The target was a beta-galactosidase C-terminal domain-containing protein from Planctomycetota, possibly one domain of it.

Target sequence: MIEEGTWAWLEIGESDLFAGPLPESVACSAFANRELYLVLANYGQAPASVETSGKYVPVAEPSAAGATRWDLEARSLRILRRCDV

Starting nanobody, numbered sequentially along the chain: QVQLVETGGGLVQAGGSLRLSCAASGRIFSDIIIAWFRQAPGTEREFVALIIYEVITFYADSVKGRFVISRDNDKNMAYLQMNSLKSEDTAIYYCGASEEPSSEFSLDPDSFDYWGQGTQVTVSS

Predicted starting complex, target first:
């Protein structure tokens, strides 16, 4: 379950969330309340990869090992929660 | 089961605006993904916008900055505000819904479980 974020996380730019520029076909949304969440969407026709600055887990798999590299299939999205706080 | 009905389509001049509505009935709302797709003659259904949990929104590049998706879970309604319309926006617009997302969710139409009948939007120049 994701709750509505707070104003504090609206000040975080993409350069603070990712190790480099996002691929052109990838967009992100970030929001927070007690936790930081990312949604990564690949609008492109080919797979894309994204490197985050911190570790995240999928929200549907909270017991997964945290990762910083996220592969996105064509025309897909992932919902992630920050886990290295 | 979820049933979806689109309204609000019509004829509008280029540069104009329309607001589409998607009324939903049956099971509820707060946990499903709502999306708008569109289909012009001779093409595949094309993703337009989606909304998850009232806060997470994504748009196709072709509509970003012009269209705004929203939802009102108390009324079981989703909306697509379409501004600065262009002739290339002419299409039948479909509201689609999918139950709770997995860790990776496809934006292809095959990932959506429920569809409305569609509403025609025609943009004249």

All structures and changes in binding described here were computed, and none was measured.

The first candidate, D31E/Y53F, was predicted to be harmful relative to the starting design. Binder Asp31 in CDR1 had only grazed target Met1, while Tyr53 in CDR2 had rested against target Ile2. Both mutations were conservative, yet the candidate could not be placed reliably on the target, and these sparse contacts did not explain why.

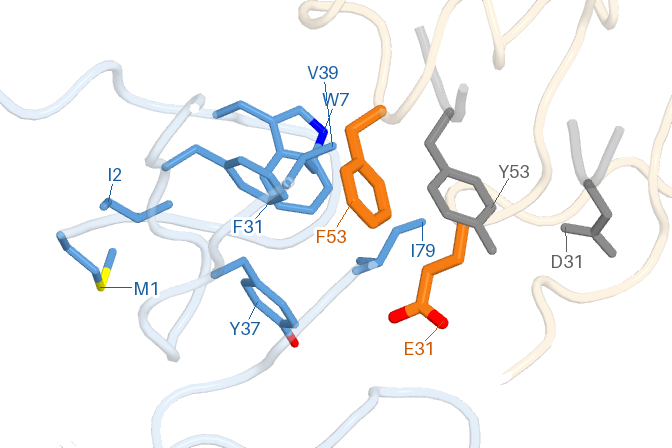
Y53F and D31E near target Met1, Ile2 and Phe31, with old side chains in gray, new ones in orange and target residues in blue. In every panel, a dashed line is a polar contact in that particular model; the discussion ignores those that don't recur across predictions.

L50N/F58I/S106T was also predicted to be damaging, and its binding position was uncertain. In CDR2, Phe58 had covered target Ala27, Val39, Ala41 and Tyr43, whereas Leu50 and the CDR3 residue Ser106 had been marginal to the interface. Losing the broad aromatic ring was a plausible cause, although its effect was not isolated.

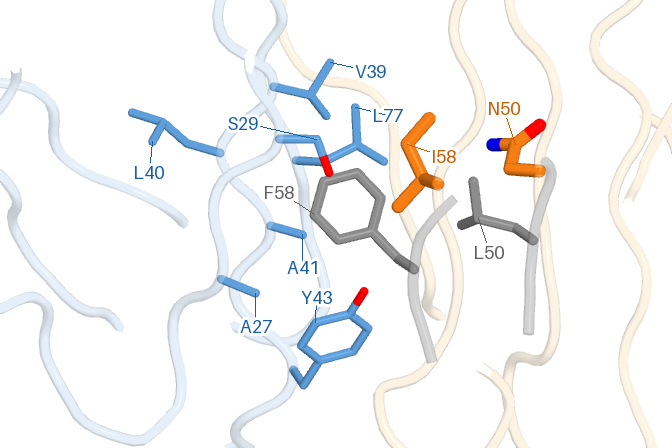
F58I and L50N beside target Ala27, Val39, Ala41, Tyr43 and Leu77.

For L50V/L107H the prediction was again harmful, with no dependable model of the complex. Leu107 in CDR3 had lain against target Tyr43, Arg75 and Ser76, forming a main-chain hydrogen bond with Arg75. A polar ring may have fitted that site poorly, though the shortening of binder Leu50, near target Leu77, could also have contributed.

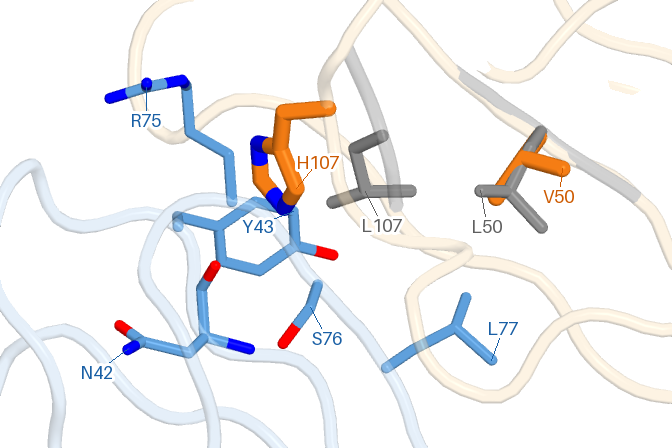
L107H and L50V, laid onto the earlier design's pose, near target Tyr43, Arg75 and Leu77.

L107S alone was predicted to be damaging and likewise left the binding position unresolved. Serine has the same main-chain groups as leucine but little nonpolar surface. The result suggested that side-chain packing against target Tyr43, Arg75 and Ser76 was needed to hold this part of CDR3 in place.

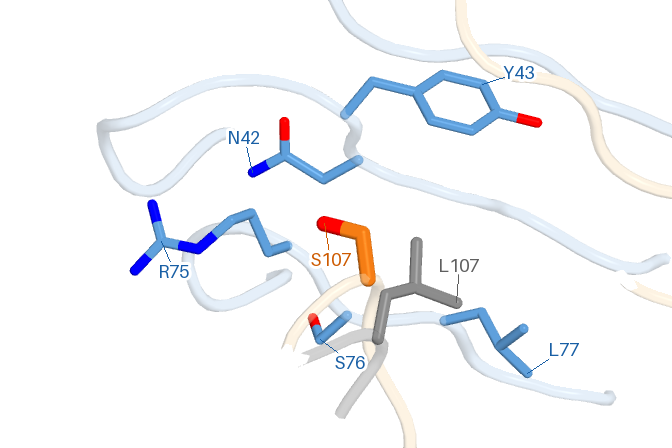
L107S, laid onto the earlier design's pose, beside target Tyr43, Arg75 and Ser76.

The pair F58E/L107D was predicted to be harmful, and no reliable complex emerged. It put carboxylates at both binder positions that had packed against target Tyr43. Stripping water from charged groups is costly, and any attraction to nearby target Arg75 apparently did not compensate.

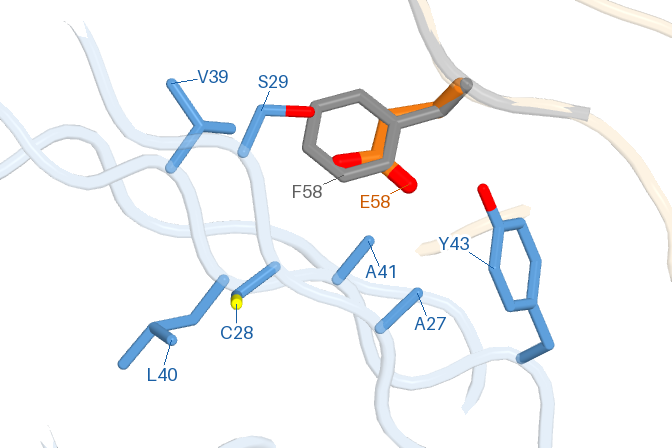
F58E, laid onto the earlier design's pose, near target Ala27, Val39, Ala41 and Tyr43.

I33V/V55F was predicted to be helpful and became the running best. Binder position 33 in CDR1 made no persistent contact before or after. In CDR2, Val55 had only brushed target Phe31, whereas Phe55 packed against Phe31 and Tyr37, making added aromatic contact the likelier, though unproven, source of the gain. Binder Ile56 also reached Tyr37. In CDR3, Ser103 traded its hydrogen bond to target Glu61 for a main-chain bond with Ile79 and contact with Val59, while Glu104 lost its hold on target Glu73.

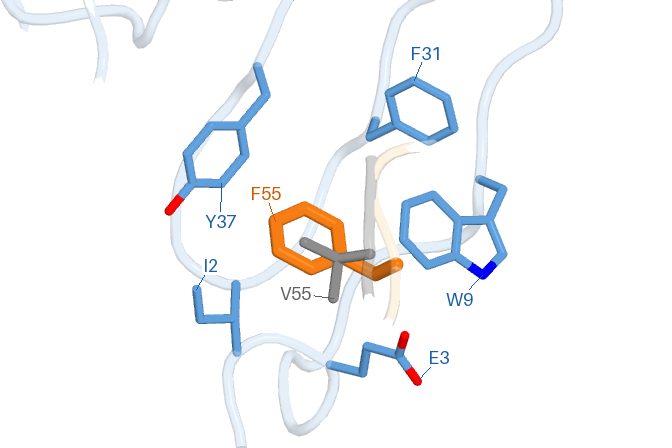
V55F near target Phe31 and Tyr37, with the preceding binder laid onto the candidate's pose.

Against this new running best, I56K/F58I/D108Y was predicted to be severely damaging, with no trustworthy placement. It put a charge where Ile56 had met target Phe31, Tyr37 and Ile79, removed the Phe58 ring, and took away the carboxylate with which Asp108 in CDR3 had formed a salt bridge to target Arg75. Any of these could have mattered.

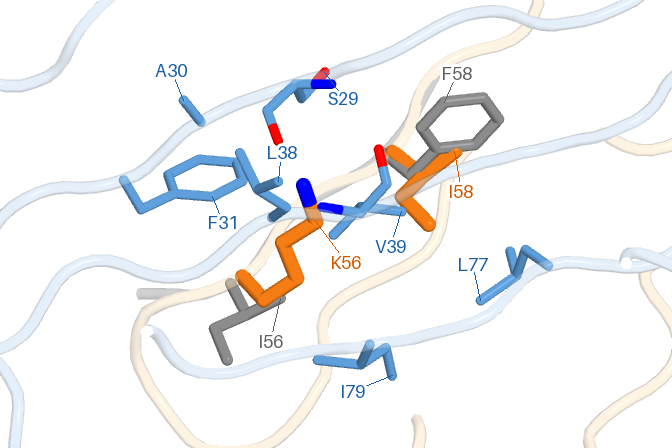
I56K and F58I, laid onto the earlier design's pose, near target Phe31, Val39, Leu77 and Ile79.

A harmful effect was predicted for T57I in CDR2. Thr57 had sat at the fringe of target Ser29, Phe31 and Val39, and isoleucine packed against target Trp9 and Phe31. The added contact did not account for the outcome, which showed that more nonpolar packing was not always favored.

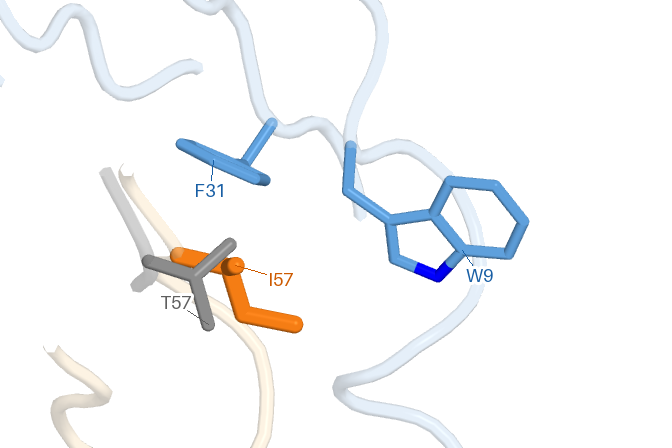
T57I beside target Trp9 and Phe31.

Y53I/S106N was predicted to be damaging. Binder position 53 had no lasting target contact with either residue. In the running best, Ser106 hydrogen-bonded to the backbone of target Arg75, but asparagine only skimmed Arg75 and Ser76. A short hydroxyl side chain may have suited that bond better, although an indirect effect of Y53I could not be excluded.

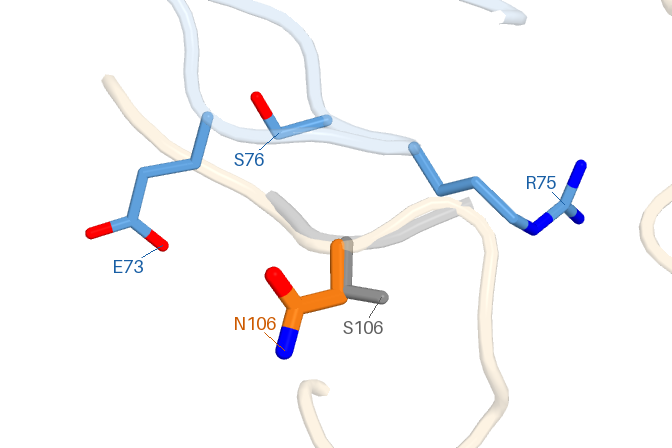
S106N beside target Glu73, Arg75 and Ser76.

F58H was predicted to be advantageous and was carried forward. Histidine gave up the contact of Phe58 with target Ala27, but kept the packing on Val39, Ala41 and Tyr43 and added hydrogen bonds to Ser29 and Tyr43. The site therefore appeared to suit a flat ring whose nitrogens could engage the hydroxyls bordering its nonpolar floor. Binder Ser103 also exchanged packing on target Val59 for hydrogen bonds to the backbone of Val59 and Ala60.

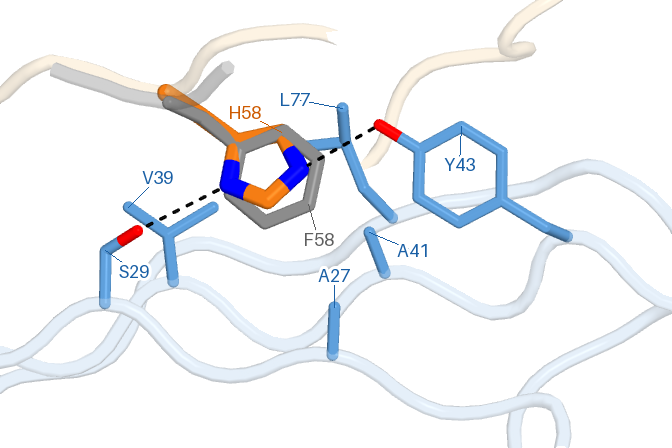
F58H among target Ala27, Ser29, Val39, Ala41 and Tyr43.

On that background, S103N was predicted to be harmful. Ser103 had touched target Pro58 and bonded to the backbone of Val59, Ala60 and Ile79. Asparagine retained Pro58 but exchanged those bonds for packing and a hydrogen bond with target Glu61. The larger side chain probably fitted less well against the target's main chain.

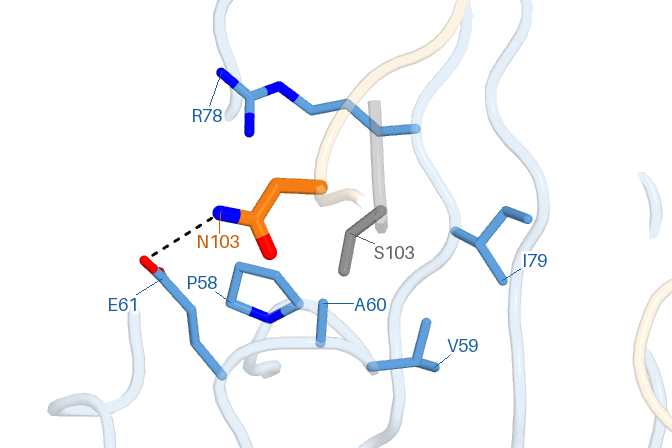
S103N near target Pro58, Val59, Ala60, Glu61 and Ile79.

The combination T57P/S103N was predicted to be damaging as well. Pro57 packed against target Phe31, which threonine had scarcely reached, and Asn103 again engaged target Glu61 in place of serine's partners. Binder Leu50's neighbors in CDR2, Ile52 and Tyr53, gained packing around target Val59, Leu77 and Ile79. However, Phe55 and Ile56 left target Tyr37, and His58 lost its bond to target Ser29, suggesting that the loop had shifted.

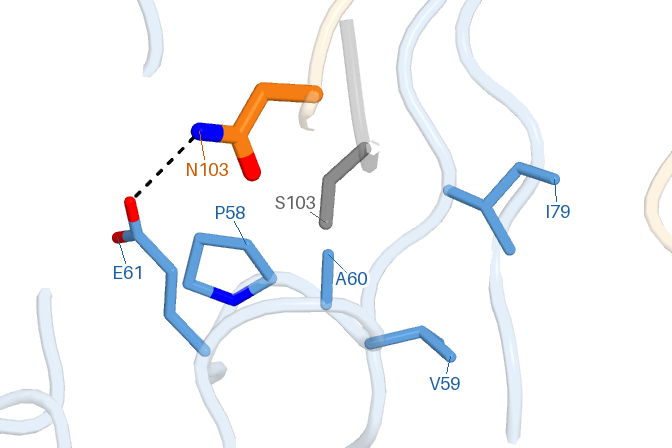
S103N beside target Pro58, Val59, Ala60 and Glu61.

S103N/S106T/D108N was predicted to be strongly harmful. Asn103 kept only the contact with target Pro58, Thr106 lacked serine's bond to the backbone of target Arg75, and neutral Asn108 could not form the salt bridge to that arginine. Binder Phe105 and Leu107 also lost packing on target Ile79 and Ser76, respectively. The pattern was consistent with a general loosening of CDR3.

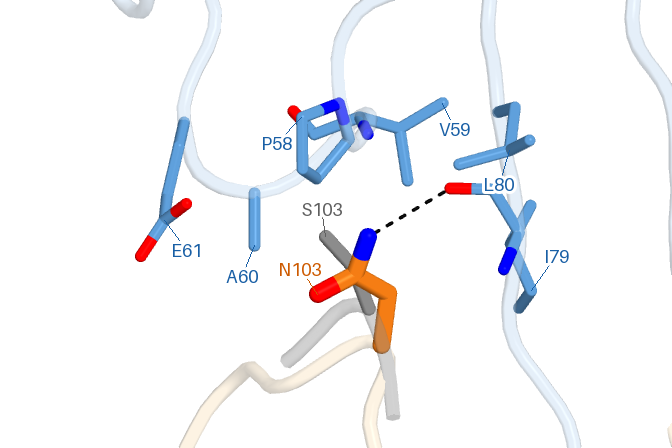
S103N near target Pro58, Glu61, Ile79 and Leu80.

Heavy damage was predicted for L50T/H58L. Leu50 had by then been packing against target Leu77, and threonine lost that contact. Leu58 retained target Val39 but neither the hydrogen bonds to Ser29 and Tyr43 nor the packing on Ala41 and Tyr43. Binder Ile56 also moved from target Tyr37 to Val39. The losses at position 58 fitted a preference for a polar ring, but the mutations were not separated.

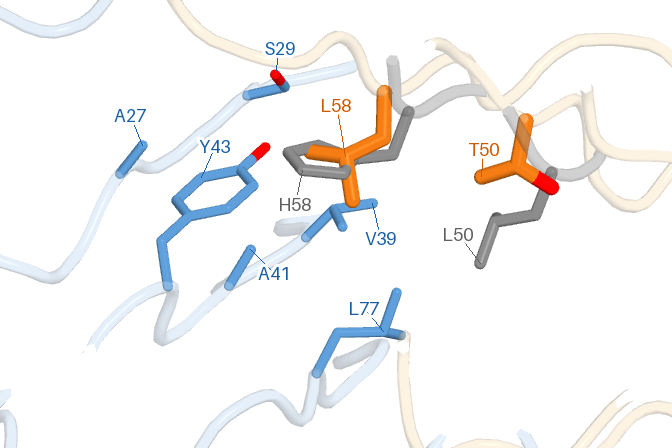
H58L and L50T near target Ser29, Val39, Tyr43 and Leu77.

V33L/T57N/L107N was predicted to be very damaging and could not be positioned with confidence. Binder Val33 and Thr57 had made only glancing contacts, whereas Leu107 had been seated against target Tyr43, Arg75 and Ser76. Given the earlier L107S result, another polar replacement for this leucine was the leading suspect.

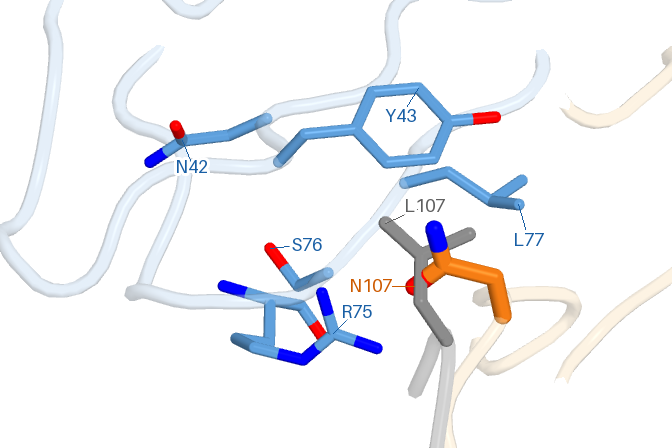
L107N, laid onto the earlier design's pose, beside target Tyr43, Arg75 and Ser76.

The single mutation I56T was predicted to be harmful. Ile56 had spanned target Phe31 and Tyr37, while the smaller, more polar threonine reached only Phe31. Binder His58 also traded packing on target Tyr43 for Ala27, and Ser103 lost its bond to target Val59. This aromatic patch seemed to need the fuller nonpolar side chain.

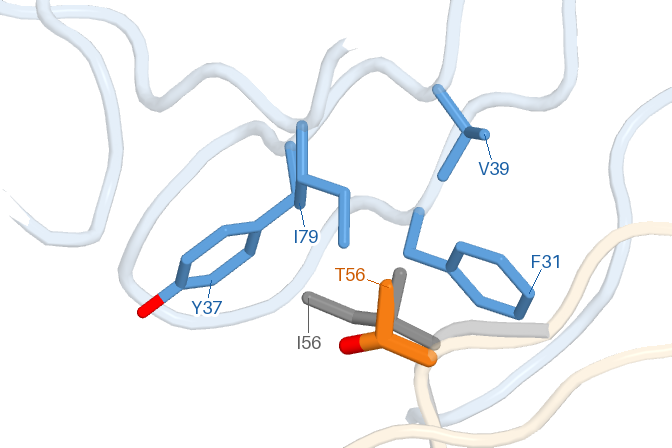
I56T beside target Phe31, Tyr37, Val39 and Ile79.

I52L/F55Y/E104Y was predicted to be helpful and became the running best. Leu52 kept isoleucine's contact with target Ile79 and added Val59, while Tyr55 stayed on target Tyr37 but left Phe31. Glu104 had formed a salt bridge with target Arg78 but had also lain near the like-charged Glu73. Tyr104 hydrogen-bonded to Glu73 and packed against Ser76 and Arg78. Relief of repulsion may have outweighed the lost salt bridge, although no single mutation could be credited. Elsewhere, binder His58 shifted its packing from target Tyr43 to Ala27, and Phe105 lost packing on target Leu77.

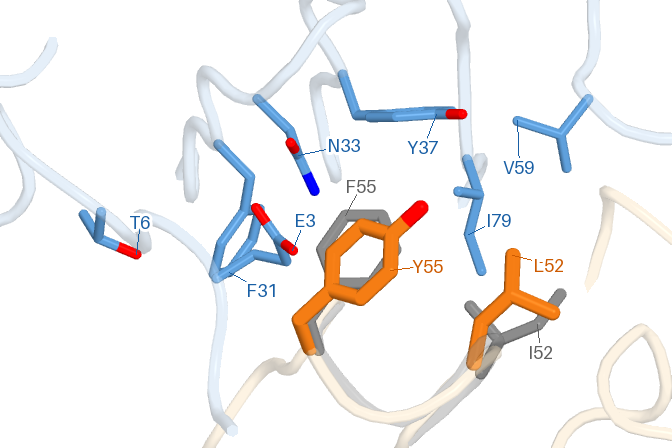
F55Y and I52L near target Phe31, Tyr37, Val59 and Ile79.

For F105I in CDR3, the predicted effect was damaging. Both residues formed a main-chain hydrogen bond with target Leu77, but phenylalanine packed against target Ile79, whereas isoleucine packed against Leu77 itself. The longer reach of the ring toward Ile79 was probably the valuable feature.

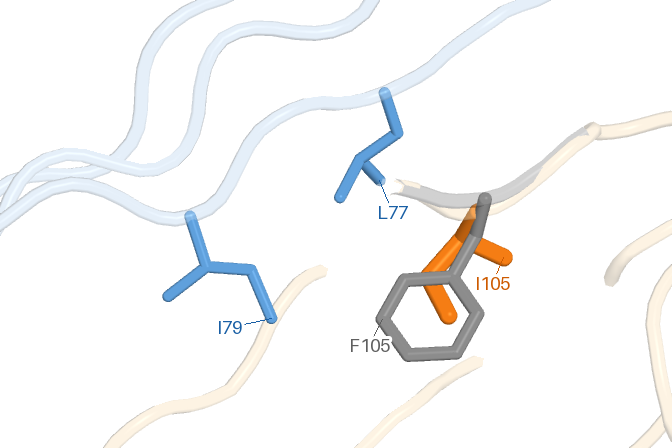
F105I beside target Leu77 and Ile79.

S103N, introduced into the updated running best, was once more predicted to be harmful. This time asparagine preserved both the main-chain bond with target Ile79 and the contact with Pro58, but packed against Ala60 instead of Val59, and binder His58 lost target Ala27. Loss of the Ile79 bond thus could not explain every asparagine result, and a poorer fit of the larger side chain remained the simplest inference.

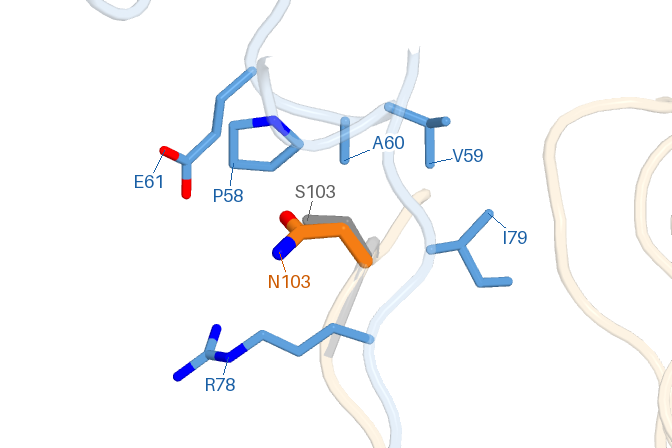
S103N near target Pro58, Val59, Ala60 and Ile79.

The best design overall carried I33V/I52L/V55Y/F58H/E104Y relative to the start. It was predicted to bind far better than the starting nanobody, and its interface was modelled with confidence.

Final sequence: QVQLVETGGGLVQAGGSLRLSCAASGRIFSDIVIAWFRQAPGTEREFVALILYEYITHYADSVKGRFVISRDNDKNMAYLQMNSLKSEDTAIYYCGASEEPSSYFSLDPDSFDYWGQGTQVTVSS

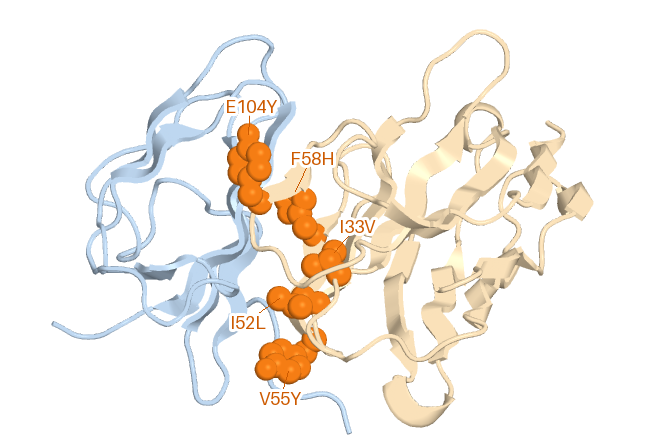
The whole final complex, with the target in pale blue, the binder in pale orange and side chains differing from the start as orange spheres.

The predictions favored a binder whose CDR3 formed main-chain hydrogen bonds along the target strand from Arg75 to Ile79, through binder positions 103, 105 and 107. Within that loop they favored a small serine at 103, phenylalanine at 105 against target Ile79, and leucine at 107 against target Tyr43 and the strand. Support for tyrosine at 104 between target Glu73 and Arg78, serine at 106, and aspartate at 108 opposite target Arg75 came only from combined mutations.

In CDR2, the predictions favored histidine at 58, covering target Val39 and Ala41 while bonding to Ser29 and Tyr43, and isoleucine at 56 against target Phe31 and Tyr37. Less directly, they supported an aromatic residue at 55 on target Tyr37, and leucines at 50 and 52 facing target Leu77 and the Val59–Ile79 patch, respectively. Binder Tyr59 and Lys64 also rested on target Trp9 but were never varied.

The predictions disfavored polar or charged replacements at 56 and 107, asparagine at 103, and isoleucine at 57 or 105. Every candidate without a ring at 58 also fared worse, though each carried other mutations. Overall, the modelled target preferred well-fitted nonpolar packing, with polar groups placed where they had a specific partner.